The target is a DUF6916 domain-containing protein from Shewanella: MKLYTINNLIALLGEHITLTDSQGSRLQLVIHSVEQGVQRVPEWEAFALYLLGQENIRVPQGSYLFEHPALGAETLFISPKSQLEYEIVFNRRVD

The starting binder is a nanobody: QVQLVESGGGLVQAGGSLRLSCVVSGSYFDSFVMGWYRQAPGKQRELVAAITSDGTTNYVDSVKGRFTISKDNAKKTVYLQMNSLKPEDTADYFCNLKTRSEPYPKVWGQGTQVTVSS

Residues are numbered sequentially along each chain, not by an antibody scheme. Every structure and binding outcome here is computed, not measured.

The site spans a target helix (Ile10), neighbouring strands (including His32, Val34, Glu35 and Leu52) and loops (including Leu13, Glu55, Gln83 and Leu84). The nanobody meets it with all three CDR loops and part of its framework. Each trial mutates the binder and is compared with the current lead, initially the starting design.

Trial 1 combines Asn58→Ala and Tyr59→Leu in CDR2 with Arg100→Lys and Tyr104→Arg in CDR3. Asn58 and Tyr59 hydrogen-bond to target Glu55, Arg100 bonds to the backbone of target Leu13, and Tyr104 lies against target Val34 and Glu35. Think of the set as a predicted upgrade to binding, and the new lead. Ala58 loses its hydrogen bond, while Leu59 keeps its own, which runs through the backbone. Lys100 bonds to the backbone of target Ala11, and Arg104 retains the Val34 contact. No single mutation can take the credit.

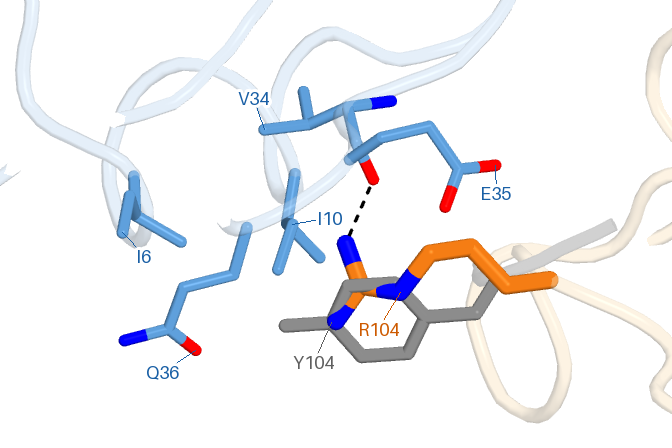
Tyr104→Arg near target Val34, Glu35 and Gln36, with the old side chain gray, the new one orange and target residues blue. Here and below, any dashes link polar atoms that lie close in one sampled model; the discussion ignores those that don't recur across predictions.

Trial 2 makes Ser31→Lys in CDR1 and Pro105→Ser in CDR3, where neither residue holds a steady contact in the current lead. With this pair, predicted binding comes out stronger, and both are carried forward. Lys31 forms a salt bridge with target Glu15, and Ser105 hydrogen-bonds to target Glu35. Binder Thr52 also settles against target Val30, while Phe32 pulls away from the target. Supplying partners for the acidic side chains plausibly explains the gain.

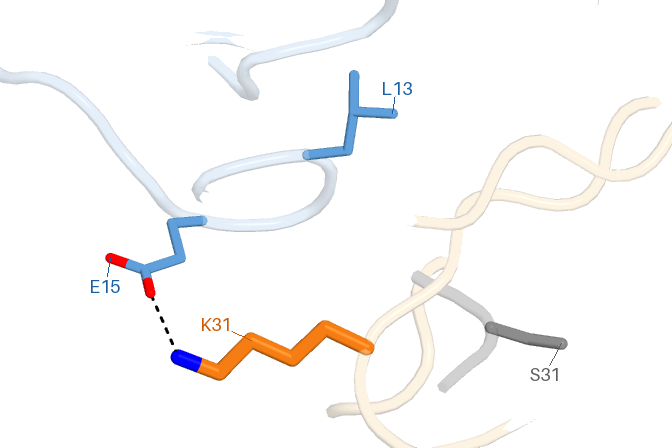
Ser31→Lys near target Leu13 and Glu15, with the old binder laid onto the new pose.

Trial 3 tries Thr52→Asn and Ser105→Thr, replacing the residues that touch target Val30 and Glu35. Per the model, the pair probably lowers affinity, so the lead stays. Asn52 trades the Val30 packing for a hydrogen bond to the backbone of target Gly14. Thr105 keeps a hydroxyl but loses the bond to Glu35, perhaps because branching restricts where that hydroxyl can point.

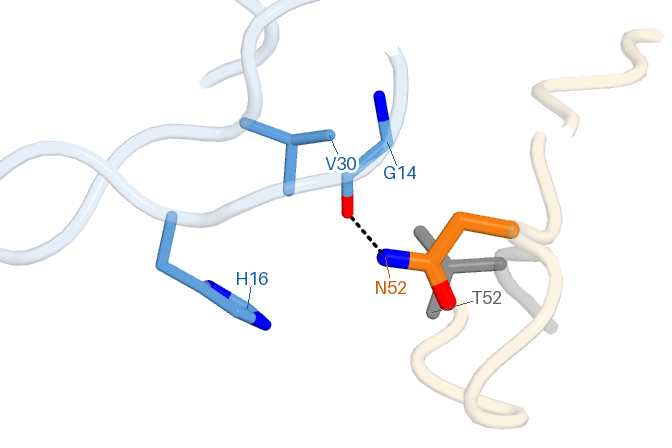
Thr52→Asn among target Gly14, His16 and Val30.

Trial 4 makes Ala58→Arg and Pro103→Leu, whose original residues rest on target Leu84 and Ile10, respectively. This variant is predicted to be a far weaker binder than the current lead and is dropped. The model cannot place it reliably, so there are no contacts to interpret. Crowding by the long arginine is only a guess.

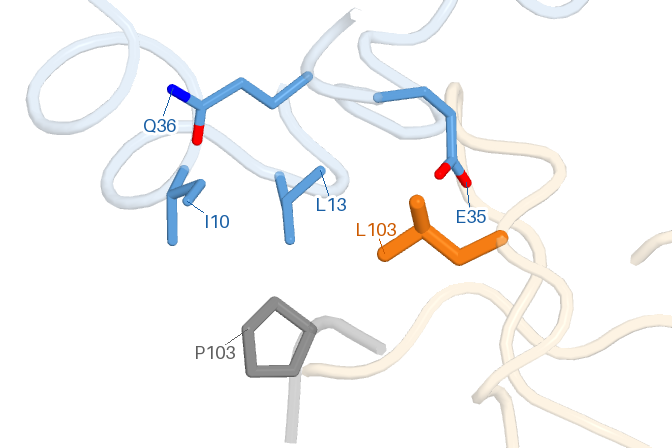
Pro103→Leu near target Ile10 and Leu13, with the variant laid onto the earlier design's pose.

Trial 5 pairs Ala50→Thr with Ser105→Pro. Ala50 sits against target Leu52, and Ser105 bonds to target Glu35. Carrying these mutations, the binder is expected to attach much less firmly, and neither is kept. Thr50 still meets Leu52, but brings bulk and a hydroxyl to a nonpolar contact. Proline cannot donate the hydrogen bond to Glu35. Either could contribute.

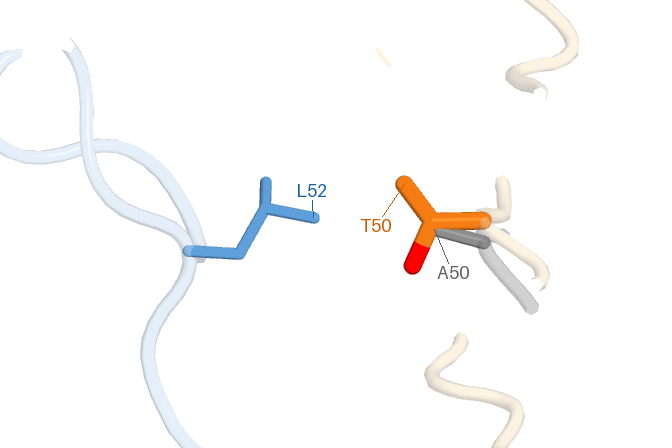
Ala50→Thr beside target Leu52.

Trial 6 brings Phe32→Gly, Val33→Ile, Thr52→Ser and Lys100→Tyr. The original residues graze target Gly14 and touch target His32, Val30 and Ala11, in that order. Think of this combination as a large predicted downgrade, leaving the lead unchanged. Tyr100 reaches target Ile6, Ile10, Val34 and Gln36, and Ile33 adds Val30. However, Gly32 makes no lasting contact, Ser52 only skims Val30, and the untouched Lys31 loses its salt bridge. Glycine may loosen CDR1, costing more than the new packing repays.

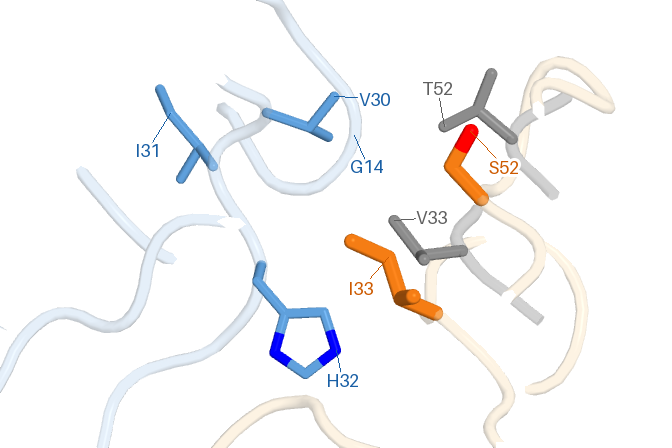
Val33→Ile and Thr52→Ser near target Gly14, Val30 and His32.

Trial 7 combines Thr52→Asn and Thr56→Ala in CDR2, where the threonines lie against target Val30 and His16. With these, computed binding comes out far weaker than for the current lead, which stands. Asn52 again exchanges Val30 for the Gly14 backbone, Ala56 hardly reaches His16, and binder Ala50 leaves target Leu52. The loop seems to need close packing more than another hydrogen bond.

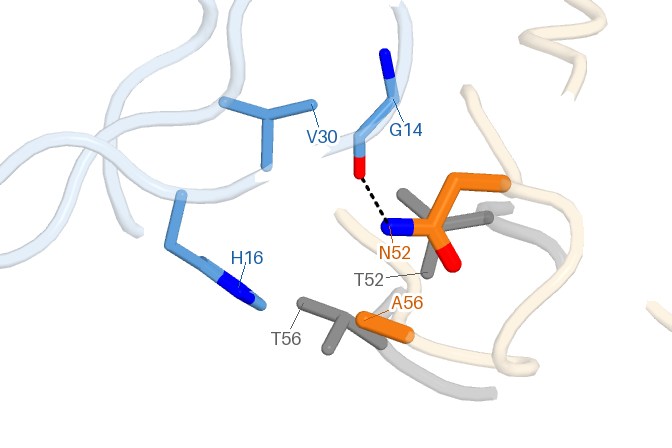
Thr52→Asn and Thr56→Ala near target Gly14, His16 and Val30.

Trial 8 makes Lys31→Ile and Leu59→Tyr. Lys31 pairs with target Glu15, and the Leu59 backbone bonds to target Glu55. Per the model, these probably lower affinity sharply, and both are discarded. Tyr59 preserves the backbone bond, but Ile31 finds no partner. Binder Phe32 returns to target Leu13 and Gly14, while Thr52 slips off Val30. The missing salt bridge is a likely culprit.

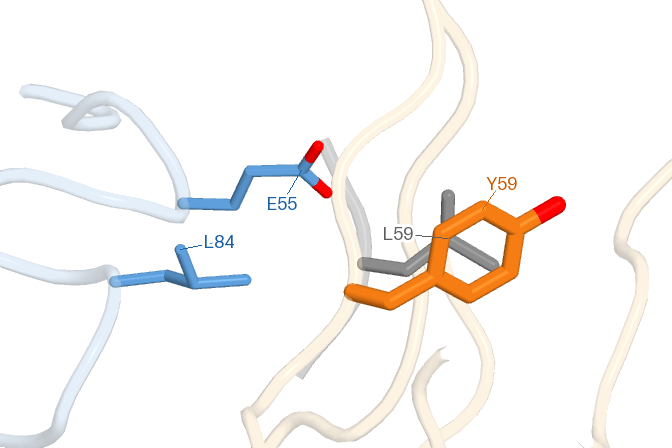
Leu59→Tyr near target Glu55 and Leu84.

Trial 9 tests Phe32→Asn, Ala50→Val, Lys100→Arg and Pro103→Ala. The old residues brush target Gly14 and contact target Leu52, Ala11 and Ile10, respectively. The variant is a weaker predicted binder, so the lead holds. Val50 and Ala103 keep their partners, but Asn32 has none and Arg100 only grazes the helix. Lys31 again loses its salt bridge when Phe32 is replaced, hinting that the ring supports CDR1.

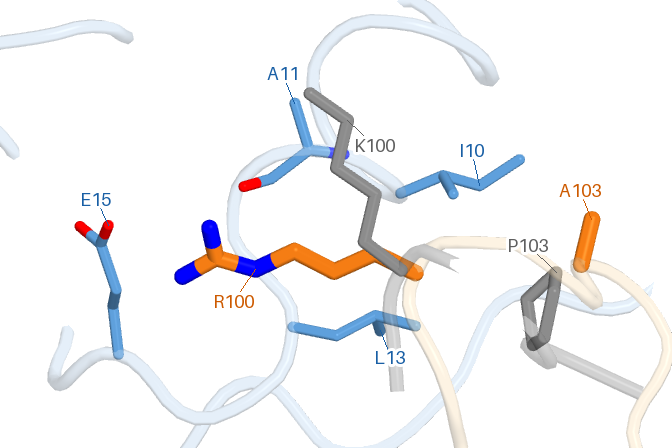
Lys100→Arg and Pro103→Ala near target Ile10, Ala11 and Leu13.

Trial 10 introduces Lys31→Val and Val33→Ile, at the CDR1 contacts with target Glu15 and His32. Carrying them, the binder is predicted to attach less firmly, and they are set aside. Ile33 still touches His32, whereas Val31 makes no steady contact. Binder Phe32 regains its original packing, which apparently cannot replace the charge pair.

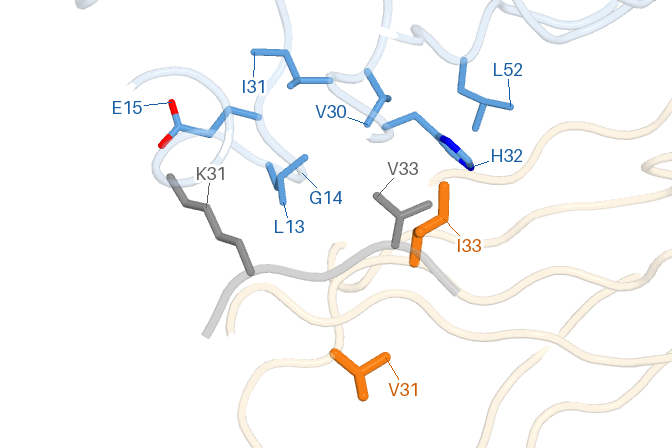
Val33→Ile and Lys31→Val near target Glu15 and His32.

Trial 11 changes only Pro103→Trp, at the CDR3 contact with target Ile10. Think of it as a predicted upgrade, which becomes the current lead. Trp103 spreads across target Ile6, Ile10, Val34 and Gln36, and binder Lys100 gains contact with Ile10. Here the credit belongs to one mutation. The broad indole ring probably covers a largely hydrophobic patch between helix and strand that proline only edges.

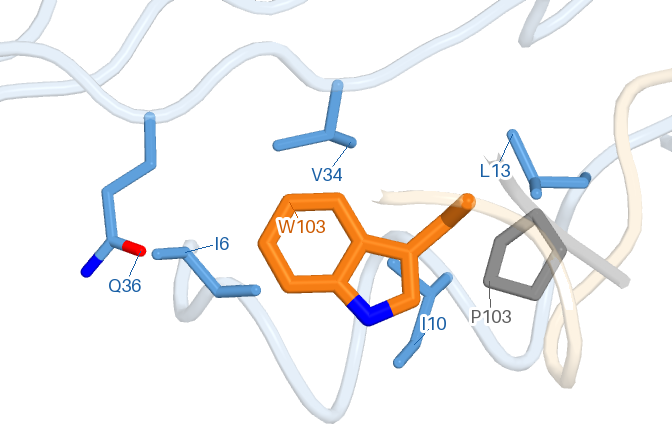
Pro103→Trp among target Ile6, Ile10, Val34 and Gln36.

Trial 12 makes Thr57→Lys, Leu59→Gln, Lys98→Arg and Trp103→Tyr. Thr57 skims target Glu55, Leu59 bonds to it, Lys98 touches target Ser33, and Trp103 covers the hydrophobic patch. With this set, modelled binding comes out far weaker, and the lead is retained. The first three positions keep their contacts. The smaller Tyr103 misses target Gln36, and Lys100 leaves Ala11, but these modest losses do not clearly explain so large a drop.

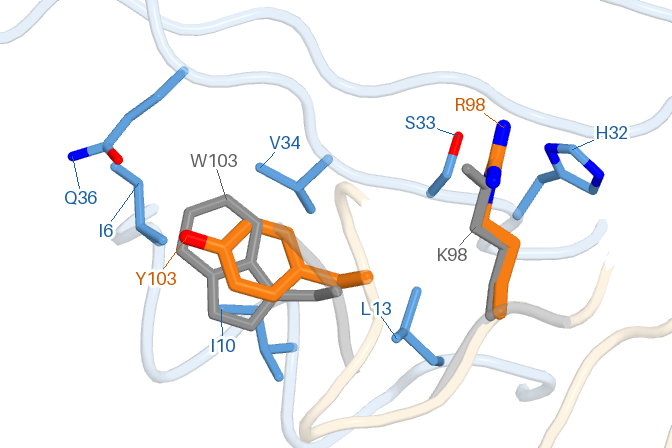
Trp103→Tyr and Lys98→Arg near target Ile6, Ile10, Ser33 and Val34.

Trial 13 pairs Lys31→Thr with Leu59→Tyr. Lys31 now bonds to the backbone of target Ala11 as well as to Glu15, and Leu59 still bonds to target Glu55. Per the model, the pair probably reduces affinity and is not adopted. Tyr59 keeps the backbone bond and Phe32 returns to the target, but Thr31 has no partner and Lys100 leaves the helix. Polarity alone seems insufficient at binder position 31 without lysine's reach and charge.

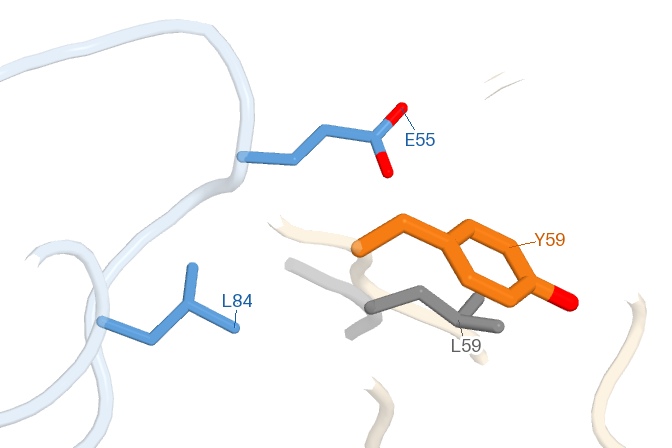
Leu59→Tyr beside target Glu55 and Leu84.

Trial 14 tries Val33→Trp and Arg104→Thr. Val33 rests on target His32, and Arg104 hydrogen-bonds to target Gln36. This variant is computed to be a much weaker binder than the current lead and goes no further. Trp33 gains no new partner, Thr104 loses contact, and Lys31's salt bridge breaks. The bulky ring may displace CDR1, while threonine is probably too short to reach Gln36.

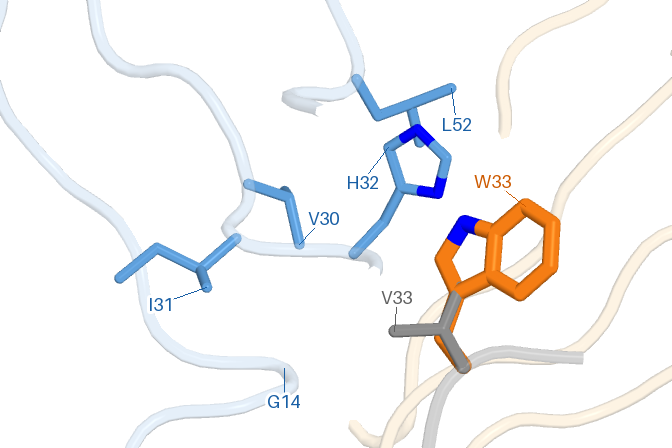
Val33→Trp near target Val30, His32 and Leu52.

Trial 15 makes Thr52→Val and Gly55→Asp in CDR2. Thr52 touches target Val30, while Gly55 has no steady partner. Carrying both, the binder is expected to attach more firmly, and it takes over as lead. Val52 matches threonine's shape with a methyl in place of the hydroxyl, and meets both Gly14 and Val30 of the target. That nonpolar fit is a plausible cause, although Asp55, which makes no lasting contact, could act through the loop's shape.

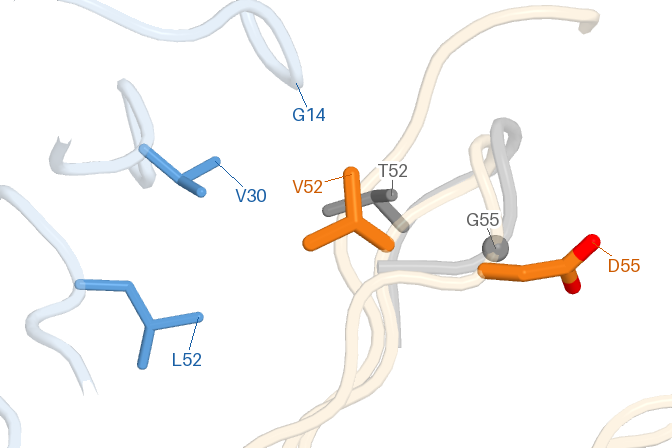
Thr52→Val and Gly55→Asp near target Gly14, Val30 and Leu52.

Trial 16 combines Val52→Ile and Asp54→Ser. Val52 lies on target Gly14 and Val30, and Asp54 hydrogen-bonds to target His16. Think of the pair as a major predicted downgrade, so the lead remains. Ile52 keeps both contacts, but Ser54 scarcely reaches His16, and binder Thr56 loses it too. Releasing that histidine probably matters, though isoleucine's extra bulk may share the blame.

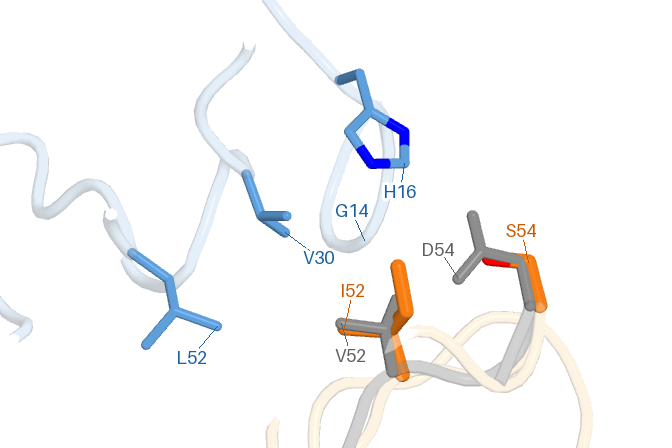
Val52→Ile and Asp54→Ser near target Gly14, His16 and Val30.

Trial 17 makes Trp103→Leu alone, where the ring currently covers target Ile6, Ile10 and Val34. With leucine, predicted binding comes out weaker, and tryptophan stays. Leu103 keeps Ile10 and Val34 and picks up target Leu13 and Ser33, but gives up Ile6. Hydrophobicity alone appears insufficient, and the patch seems to prefer a broad, flat side chain.

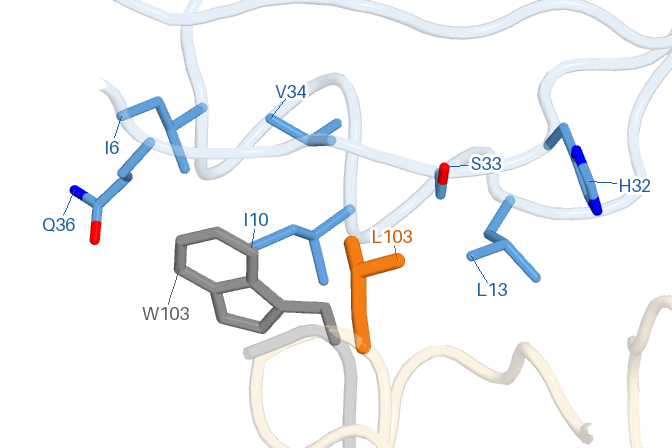
Trp103→Leu among target Ile6, Ile10, Leu13, Ser33 and Val34.

Trial 18 brings Phe32→Tyr, Thr57→Leu, Lys98→Arg and Lys106→Leu. Lys98 touches target Ser33, and the other three lightly brush target Gly14, Glu55 and Glu35, respectively. Per the model, this set probably lowers affinity greatly, and it is dropped. No dependable pose emerges, so contacts cannot explain the result.

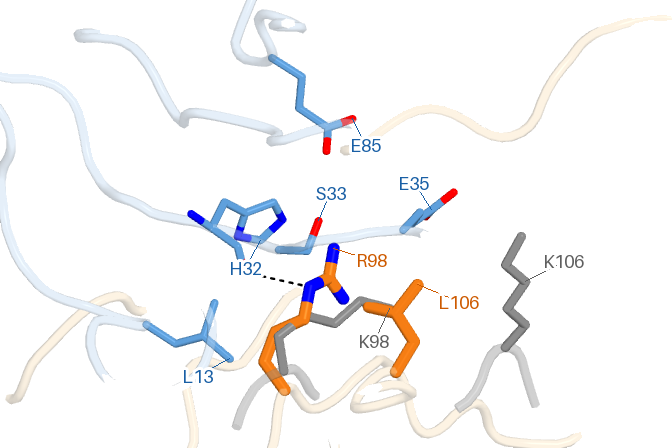
Lys98→Arg and Lys106→Leu near target Ser33 and Glu35.

The best design overall comes from trial 15 and carries Ser31→Lys, Thr52→Val, Gly55→Asp, Asn58→Ala, Tyr59→Leu, Arg100→Lys, Pro103→Trp, Tyr104→Arg and Pro105→Ser. It is predicted to bind far better than the starting design, with a confidently modelled interface.

Its sequence is: QVQLVESGGGLVQAGGSLRLSCVVSGSYFDKFVMGWYRQAPGKQRELVAAIVSDDTTALVDSVKGRFTISKDNAKKTVYLQMNSLKPEDTADYFCNLKTKSEWRSKVWGQGTQVTVSS

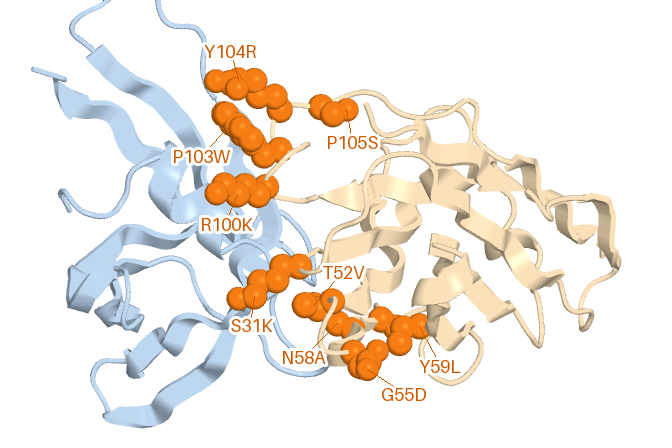
The final complex, with the target pale blue, the binder pale orange and side chains that differ from the start as orange spheres.

For this target, the predictions favor a large aromatic at binder position 103, with tryptophan covering target Ile6, Ile10 and Val34. This is the only preference isolated by single mutations. They also favor a long, positive side chain at 31 for target Glu15, a compact nonpolar valine at 52 for target Gly14 and Val30, and Asp54 and Thr56 around target His16. Lys98 and Lys100 lie along the target's strand and helix, while the small Val33, Ala50 and Ala58 meet target His32, Leu52 and Leu84.

The framework contacts are never varied but persist from start to finish. Binder Leu47 and Val60 pack around target Leu84, and Asp61 and Lys64 form salt bridges with target Arg58 and Glu55.

Judging mostly from combined mutations, the predictions argue against uncharged residues at binder position 31, replacing Phe32, added bulk at 33, 50 or 58, asparagine or serine at 52, arginine at 98, smaller side chains at 103, and threonine or proline at 105. Above all, they disfavor new packing that comes at the cost of the salt bridge to target Glu15.